The target is a glutaredoxin from Desulfobulbus oligotrophicus, and the sequence shown may be one domain of it.

Target sequence: MDAKKNTLAAEDAWNLLRTARQVLVARGKNFQVFAPQTDSKEDLLAKALGRTGNLRAPTIRINDEIWVGFSESLYARLPG

Starting binder, a nanobody, with both chains numbered sequentially: QVQLVESGGGLVQAGGSLRLSCAASGSGGSSYFYGWYRQAPGKQRELVAVIFDDGSVVYADSVEGRSTISSDNAKNTVYLQLSSLKPEDTAVYYCNALFKESPENPLNDLYWGQGTQVTVSS

Modelled complex:
């Protein structure tokens, strides 16, 4: 196991995710909402990182939110 | 800055087919993925299909088996082939483009087209 490589990916992901007011992480057809300011960093990263230790694709920023992964319910909420 | 123009909508009989096009133009070099959405009168906009930059695709349950999304990168155009159309598919169809967020490039880009009307008569 390359723990050093996974640590760098996780910290890069955290540095991005903590800039958002909320992080919405796709789960099946739905999503789970995290507040990086108050929720556990470990819990958020456990959901937001893929099996390679990198942020799940796709990842986008919409206003003050970051969306990780894809789900139909999540992308039904695009503004505009 | 990306501009999106949809075309290919129109009036079609139930059971028929249409091919919608979304031509993208503007500043290039950004990583975008594209989707098709639709909005029927008095309803919320809903997802139809998404194509990602690696070529993988996702379809909404309501159009599964009746739609195909594809892209022609040389023409900067995304297509939605609709078949076995039903009156409930009547809607304005919109394409969009989204920039992928990454730790190295945190951008906030979302672009919508003006829409193309699809009307399916019974």
């Amino acid at each position: 196991m390359d723990a050093k490589k996974n640590t760098l990916a996780a910290e890069d992901a955290w540095n991005l995710l903590r800039t958002a007011r909320q992080v919405l992480v796709a789960r099946g057809k739905n999503f789970q909402v995290f507040a990086p300011q108050t929720d556990s960093k470990e819990d958020l990263l456990a959901k937001a990182l893929g099996r390679t230790g990198n942020l799940r694709a796709p990842t986008i920023r919409i206003n003050d939110e970051i969306w990780v992964g894809f789900s139909e319910s999540l992308y039904a909420r695009l503004p505009g | 800055q990306v501009q999106l123009v949809e075309s290919g909508g129109g009036l079609v009989q139930a059971g028929g087919s249409l091919r919608l096009s979304c031509a993208a133009s503007g500043s290039g070099g950004s990583s975008y993925f594209y989707g098709w959405y639709r909005q029927a009168p008095g309803k919320q906009r809903e997802l139809v299909a998404v194509i990602f930059d690696d070529g993988s695709v996702v379809y909404a349950d309501s159009v599964e088996g009746r739609s195909t999304i594809s892209s022609d990168n040389a023409k900067n155009t995304v297509y939605l082939q609709l078949s076995s159309l039903k009156p409930e598919d009547t809607a304005v169809y919109y394409c969009n483009a989204l920039f992928k967020e990454s730790p190295e490039n945190p951008l906030n880009d979302l672009y919508w087209g003006q829409g193309t009307q699809v009307t399916v008569s019974s």

Every structure and every binding outcome below is a computed estimate, not a measurement, and would need experiments to confirm it.

### Step 1: positions 98, 103 and 110

Re: L to F at position 98, P to V at position 103 and L to V at position 110 on this binder — it is predicted to bind the target more loosely, so the starting design stays the running best. All three sit in the third CDR loop. There, L98 rests against the target's I60 and L110 against its L78 and P79, while P103 has no steady contact. The model finds no dependable placement for the variant, so the new side chains can't be read one by one. Phenylalanine is bulkier than leucine and may not fit at 98, but the three edits came together.

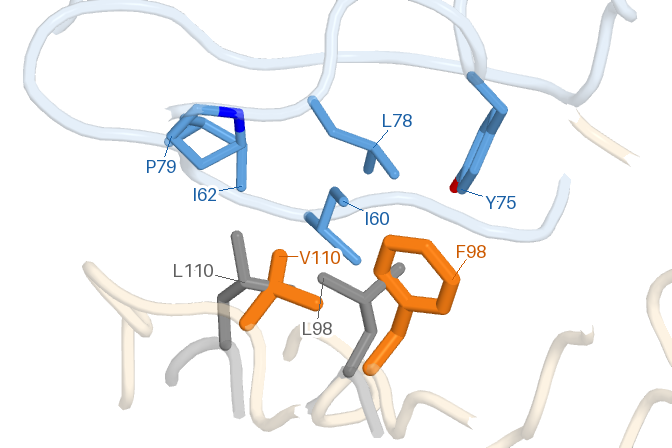
Close-up of L98F and L110V, with the old side chains in gray, the new ones in orange and the target's residues, including I60, L78 and P79, in blue. In every panel, a dashed line is a polar contact in that particular model; the text counts only contacts that most of the models share.

### Step 2: positions 52 and 98

What F to L at position 52 and L to E at position 98 do, basically, is reduce predicted binding, and by a lot. The running best is unchanged. In it, F52, in the second CDR loop, lies against the target's P58 and F70, and L98 covers I60. The variant's placement is too uncertain to show what replaces those contacts. A likely factor is the charge that glutamate brings to a nonpolar spot, though the loss of an aromatic ring at 52 could matter as much.

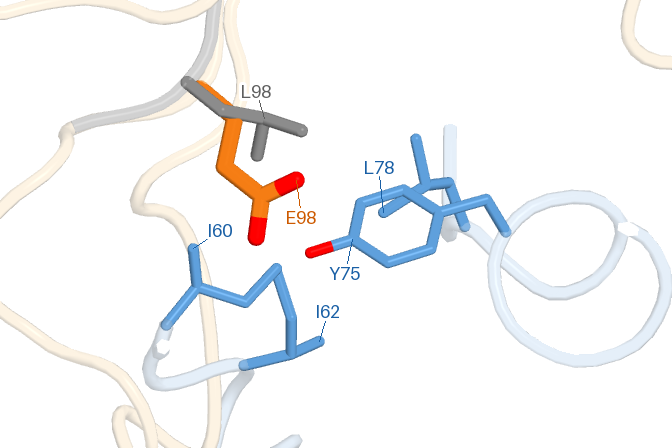
L98E laid onto the earlier design's pose, near the target's I60, I62, Y75 and L78.

### Step 3: positions 52, 107 and 110

Binding of the binder after F to L at position 52, L to Y at position 107 and L to D at position 110 is predicted to be far worse than that of the running best, which is kept. F52 again gives up its place against the target's P58 and F70. L107 only grazes the target's R61 to begin with, whereas L110 sits firmly on L78 and P79. No trustworthy arrangement emerges for the variant. Aspartate puts a charge where leucine met nonpolar side chains, which probably hurts, but its share can't be separated out.

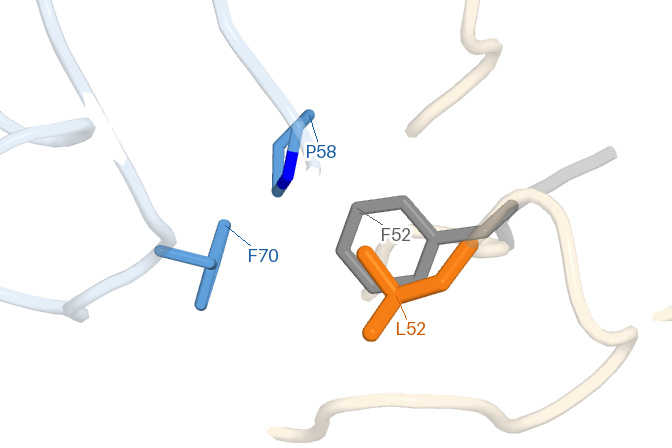
F52L laid onto the earlier design's pose, beside the target's P58 and F70.

### Step 4: positions 96 and 98

The variant with N to T at position 96 and L to I at position 98 binds the target worse, probably, by the model's estimate. The running best stays. N96 has just a light touch on the target's L78, while L98 packs against I60. Isoleucine is as nonpolar as leucine and much the same size, so greasiness alone doesn't seem to be enough at 98. Its different branching may fit less well. The model can't place this variant reliably, and the change at 96 may contribute.

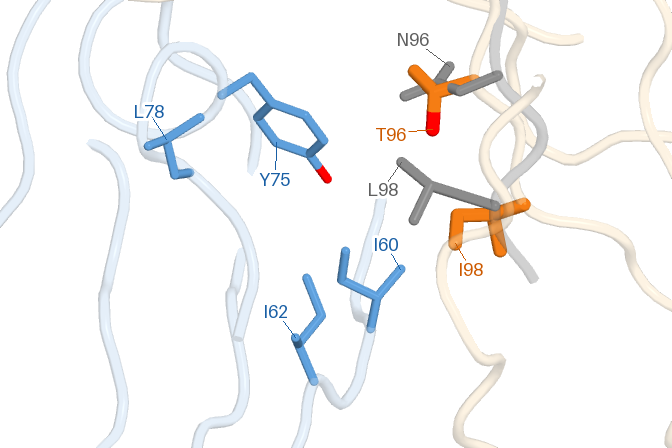
L98I and N96T, with the target's I60, I62, Y75 and L78.

### Step 5: positions 98, 101 and 110

Re: L to K at position 98, E to T at position 101 and L to W at position 110 on this binder — the prediction is much looser binding, and the running best holds. Before the edits, L98 meets the target's I60, L110 meets L78 and P79, and E101 comes only marginally near R61. Afterwards the contacts can't be resolved. Lysine's positive charge is a poor match for I60, which is the simplest inference. Tryptophan is also much larger than leucine, and nothing here separates the two effects.

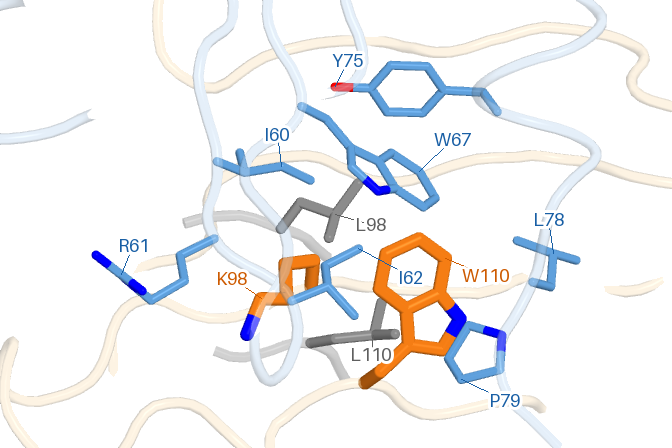
L110W and L98K, among target residues including I60, R61, L78 and P79.

### Step 6: positions 52 and 101

What F to Y at position 52 and E to Y at position 101 do, basically, is cut predicted binding sharply. The running best carries on. F52 packs on the target's P58 and F70, and E101 lies at the fringe, near R61. Tyrosine keeps the ring at 52 but adds a polar hydroxyl, which may be unwelcome between nonpolar neighbors. The model gives no settled placement to check that against, and the second tyrosine could be the culprit instead.

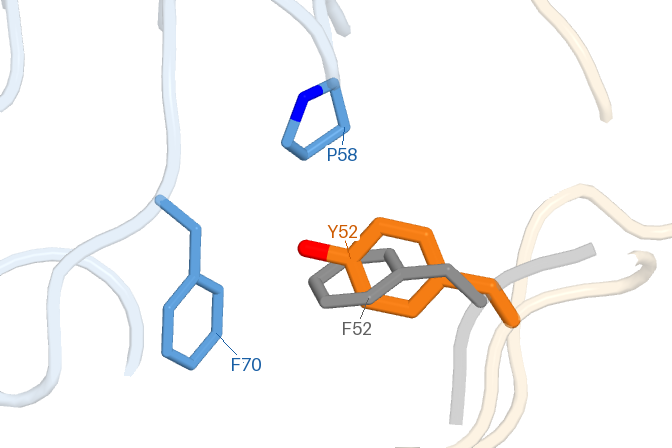
F52Y, beside the target's P58 and F70.

### Step 7: positions 99 and 108

Binding of the binder after F to L at position 99 and N to I at position 108 is predicted to be on par with that of the running best, which is retained. F99 has no steady contact with the target, and neither does the leucine that replaces it. At 108, asparagine packs on the target's R61, while isoleucine packs on I60 instead. That suits a nonpolar side chain, but one contact has simply been exchanged for another, which fits the flat result.

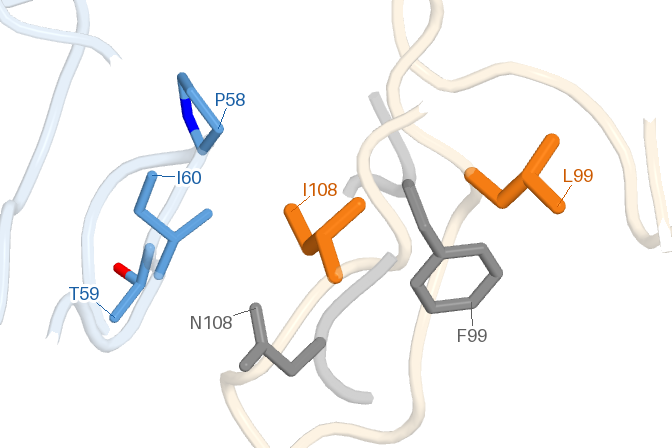
N108I and F99L, with the old binder laid onto the new pose, near the target's P58, T59 and I60.

### Step 8: positions 102 and 110

The variant with S to A at position 102 and L to E at position 110 binds the target far worse, probably, according to the model. The running best remains. S102 has no steady contact with the target, so attention falls on 110, where leucine covers L78 and P79. Glutamate would set a negative charge against those nonpolar residues, a plausible cause of the drop. The variant's own placement is unclear, so this stays an inference.

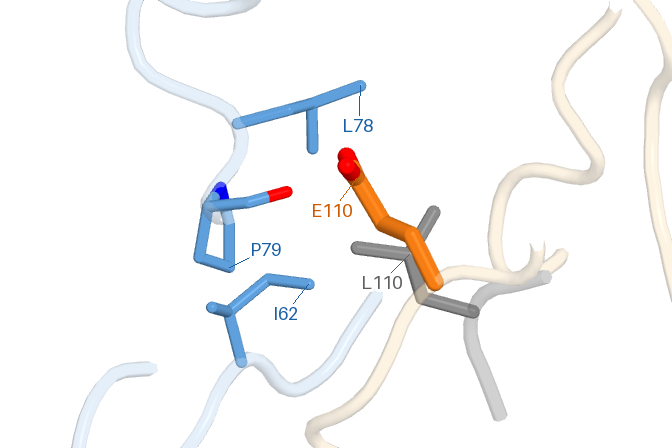
L110E laid onto the earlier design's pose, near the target's I62, L78 and P79.

### Step 9: positions 98 and 102

Re: L to R at position 98 and S to N at position 102 on this binder — it is predicted to bind the target more loosely, and the running best is not replaced. L98 rests on the target's I60, while S102 has no steady partner. Arginine is long and positively charged, so it probably can't stand in for leucine against I60. The target's own positive R61 is next in sequence, which may not help. Again the model offers no arrangement firm enough to confirm this.

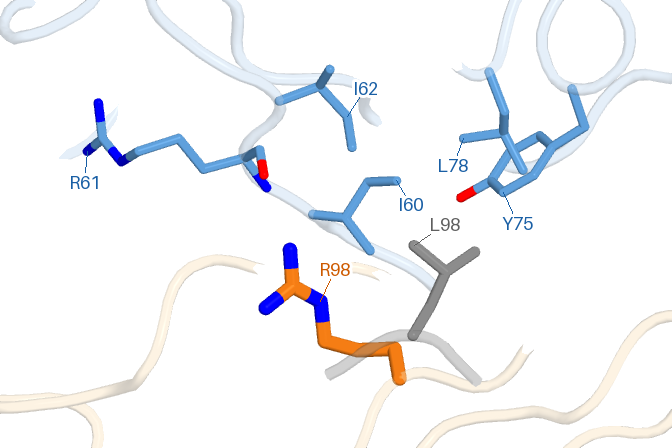
L98R laid onto the earlier design's pose, around the target's I60, R61, I62, Y75 and L78.

### Step 10: positions 29 and 101

What G to F at position 29 and E to R at position 101 do, basically, is leave predicted binding about as it was. The running best is kept. G29, in the first CDR loop, has no steady contact before or after. E101 loses its faint touch on the target's R61, as might be expected once both residues are positive. Nearby, P103 now packs on the target's T59, and its backbone hydrogen-bonds to R61, which may make up for the loss.

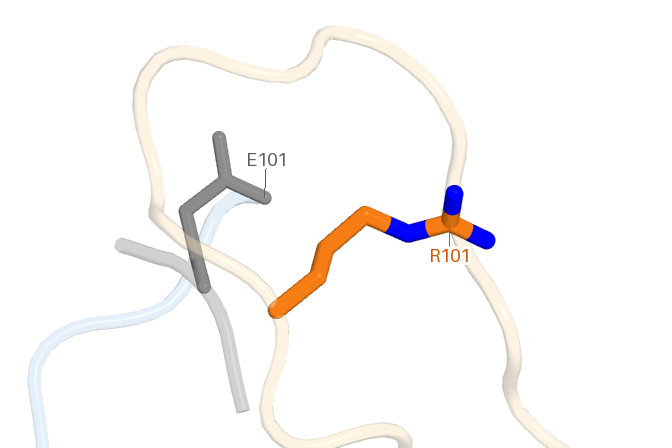
E101R, with the old binder laid onto the new pose; no target residue is close enough to be drawn.

### Step 11: positions 58 and 110

Binding of the binder after V to Y at position 58 and L to V at position 110 is predicted to be far better than that of the running best, so this variant takes over that role. In the second CDR loop, valine touched only the target's F70; tyrosine, larger and aromatic, packs on both P58 and F70. V110 is smaller than leucine and only lightly meets I62, L78 and P79. D61's backbone now hydrogen-bonds to E72, and N108's side chain to the backbone of N63. The broader contact at 58 is a likely contributor, though the edits were not tested apart.

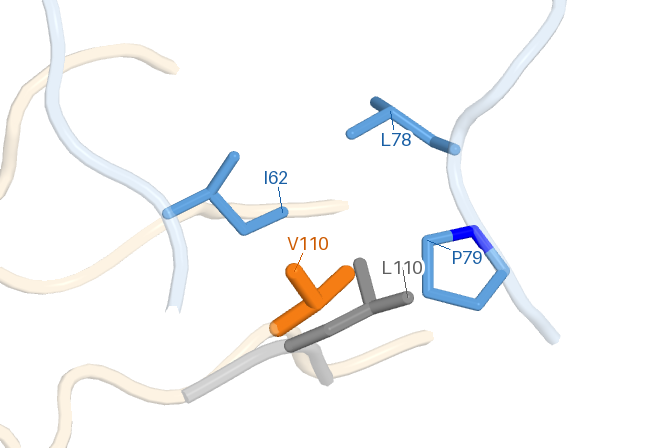
L110V, with the old binder laid onto the new pose, near the target's I62, L78 and P79.

### Step 12: positions 98 and 101

The variant with L to D at position 98 and E to N at position 101 binds the target far worse, probably, in the model's view. The running best, now with Y58 and V110, stays. L98 packs on the target's I62 there; aspartate manages only a slight touch on I60. N101 loses the weak contact with R61, and N108 loses its hydrogen bond to the backbone of N63. A short, charged side chain is a poor substitute for leucine among isoleucines, which probably accounts for part of the drop.

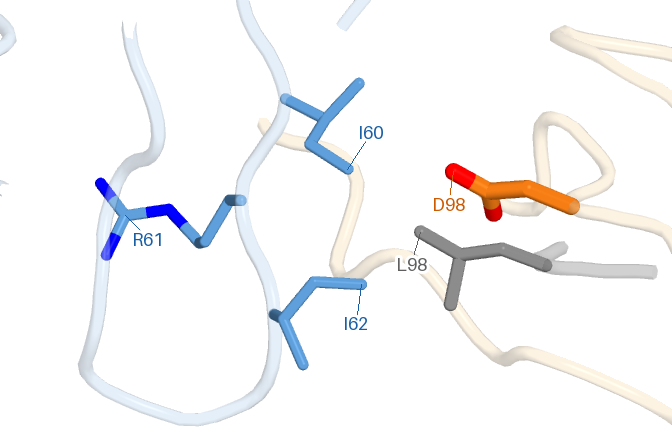
L98D, near the target's I60, R61 and I62.

### Step 13: positions 33 and 96

Re: F to G at position 33 and N to P at position 96 on this binder — the model expects looser binding, and the running best stands. In the first CDR loop, F33 packs on the target's I60, Y75 and L78; glycine has no side chain to do so. P96 does pack on L78, and the whole binder shifts. Y32 reaches P58, and Y58 trades P58 for packing and a hydrogen bond with E72. These gains seem not to repay the lost aromatic ring, though P96 may share the blame.

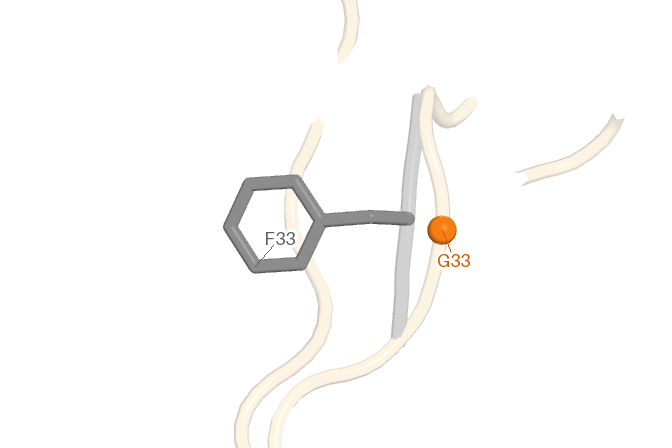
F33G, with the old binder laid onto the new pose; no target residue is close enough to be drawn.

### Step 14: positions 58 and 98

What Y to F at position 58 and L to A at position 98 do, basically, is reduce predicted binding. The running best is unchanged. F58 still packs on the target's F70 but swaps P58 for E72. A98 is too small to keep leucine's hold on I62 and has no steady contact at all. The binder shifts, D61 loses its salt bridge with K29, and L107 picks up L16 and R61. The missing bulk at 98 is a reasonable suspect, but the lost hydroxyl at 58 can't be ruled out.

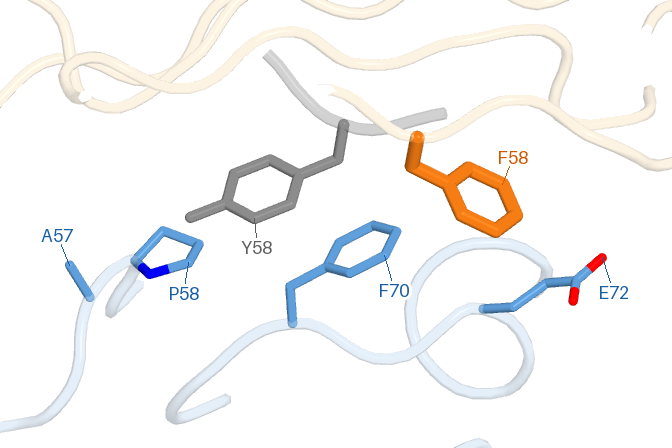
Y58F, with the target's A57, P58, F70 and E72.

### Step 15: positions 105 and 108

Binding of the binder after N to S at position 105 and N to A at position 108 is predicted to be better than that of the running best, and the variant replaces it. Position 105 has no steady contact either way. N108's side chain had hydrogen-bonded to the backbone of the target's R61 and N63; A108 pairs backbone to backbone with T59 instead. The binder shifts, bringing Y32 onto A57 and P58 and F33 onto P58, away from I60. A smaller residue at 108 may allow this closer backbone pairing.

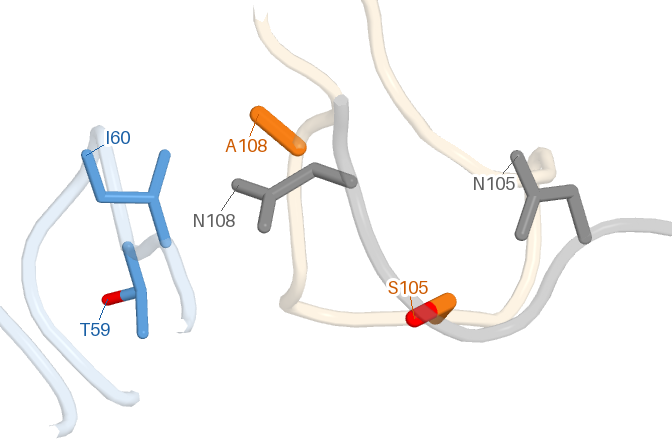
N108A and N105S, with the old binder laid onto the new pose, near the target's T59 and I60.

### Step 16: positions 98 and 110

The variant with L to M at position 98 and V to W at position 110 binds the target about equally, probably, so the running best is retained. M98 keeps leucine's contacts with the target's P58, I60 and Y75, as a flexible nonpolar side chain of similar size might. W110 spreads over I60, I62, L78 and P79, and its side chain hydrogen-bonds to the backbone of P79. Against that, Y37 loses L78, and P106 exchanges L55 for L16. Gains and losses appear to cancel.

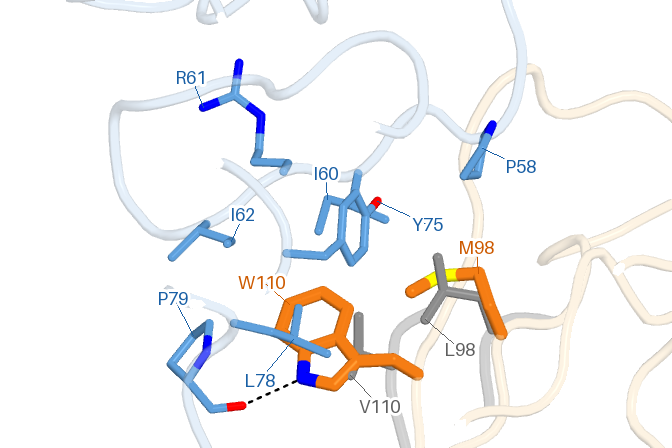
V110W and L98M, among target residues including P58, I60, Y75, L78 and P79.

### Step 17: positions 32 and 98

Re: Y to F at position 32 and L to W at position 98 on this binder — predicted binding is much looser, and the running best is kept. F32 holds the target's P58 but lets go of A57. W98 stays on I60 and Y75, and swaps P58 for L78. Elsewhere, Y37 loses L78, and W112 loses its hydrogen bond to the backbone of P79. Tryptophan is probably too bulky for the space leucine fills, displacing these neighbors, though the edit at 32 was made alongside it.

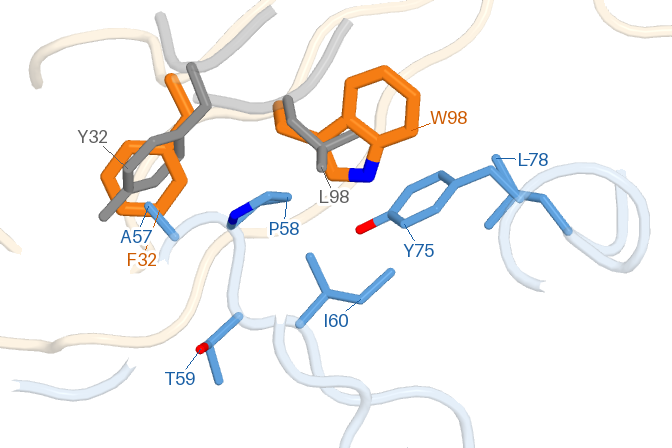
L98W and Y32F, among target residues including P58, I60, Y75 and L78.

### Step 18: positions 32, 57 and 108

What Y to D at position 32, V to T at position 57 and A to S at position 108 do, basically, is boost predicted binding, and this variant becomes the running best. D32 keeps the target's P58 but gives up A57. Position 57 has no steady contact before or after, and S108 keeps the backbone pairing with T59. The contacts don't explain the gain, and no variant shows which edit is responsible.

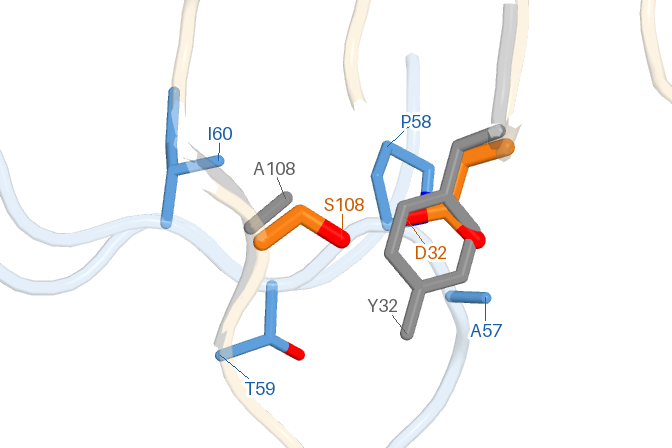
Y32D and A108S, with the target's A57, P58, T59 and I60.

### The design that comes out ahead

The last variant is the overall best, predicted to bind far better than the start. It carries D32, T57, Y58, S105, S108 and V110.

Final binder: QVQLVESGGGLVQAGGSLRLSCAASGSGGSSDFYGWYRQAPGKQRELVAVIFDDGSTYYADSVEGRSTISSDNAKNTVYLQLSSLKPEDTAVYYCNALFKESPESPLSDVYWGQGTQVTVSS

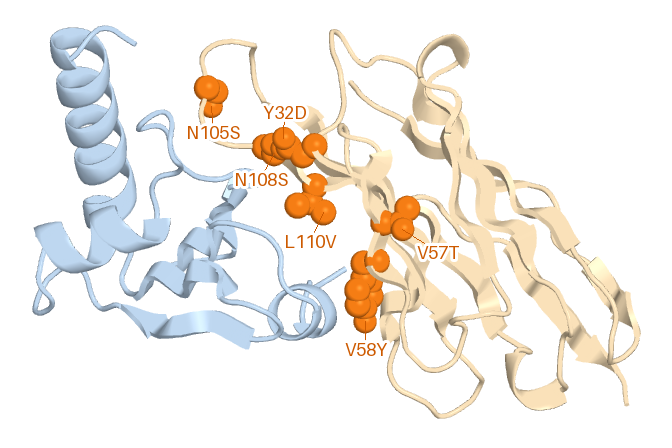
The whole final complex, target in pale blue and binder in pale orange, with the side chains that differ from the start as orange spheres.

### What this target wants from a binder

The predictions favor a largely nonpolar binder surface against the target's P58, I60, F70, Y75 and L78, fastened at the edges by hydrogen bonds to the target's backbone.

Position 98 is the most tested. Leucine is the safe choice, and methionine holds level in its one trial, alongside W110. Charged residues, alanine, isoleucine, phenylalanine and tryptophan all appear in weaker variants, always with other edits, so both polarity and shape seem to matter.

At 52, keep phenylalanine: leucine and tyrosine feature only in much weaker designs. An aromatic at 33 also looks worth keeping, since glycine loses its contacts. At 58, tyrosine is favored, packing on F70 and E72 and hydrogen-bonding to E72 in the final model.

Position 110 wants a nonpolar side chain. Valine is in the final design, and tryptophan can match it, but both also occur in failed combinations. Avoid aspartate and glutamate there. At 108, small residues that pair with T59's backbone are favored. Aspartate at 32 is worth keeping, with its reason left open.

Y37, R45, L47, V50 and W112 were never varied, yet they support the final interface: L47 and V50 on F70, the others around Y75, L78, P79 and G80. Leave them alone at first. The most useful next tests are single edits, above all at 32, 58 and 110, where the gains came bundled with other changes.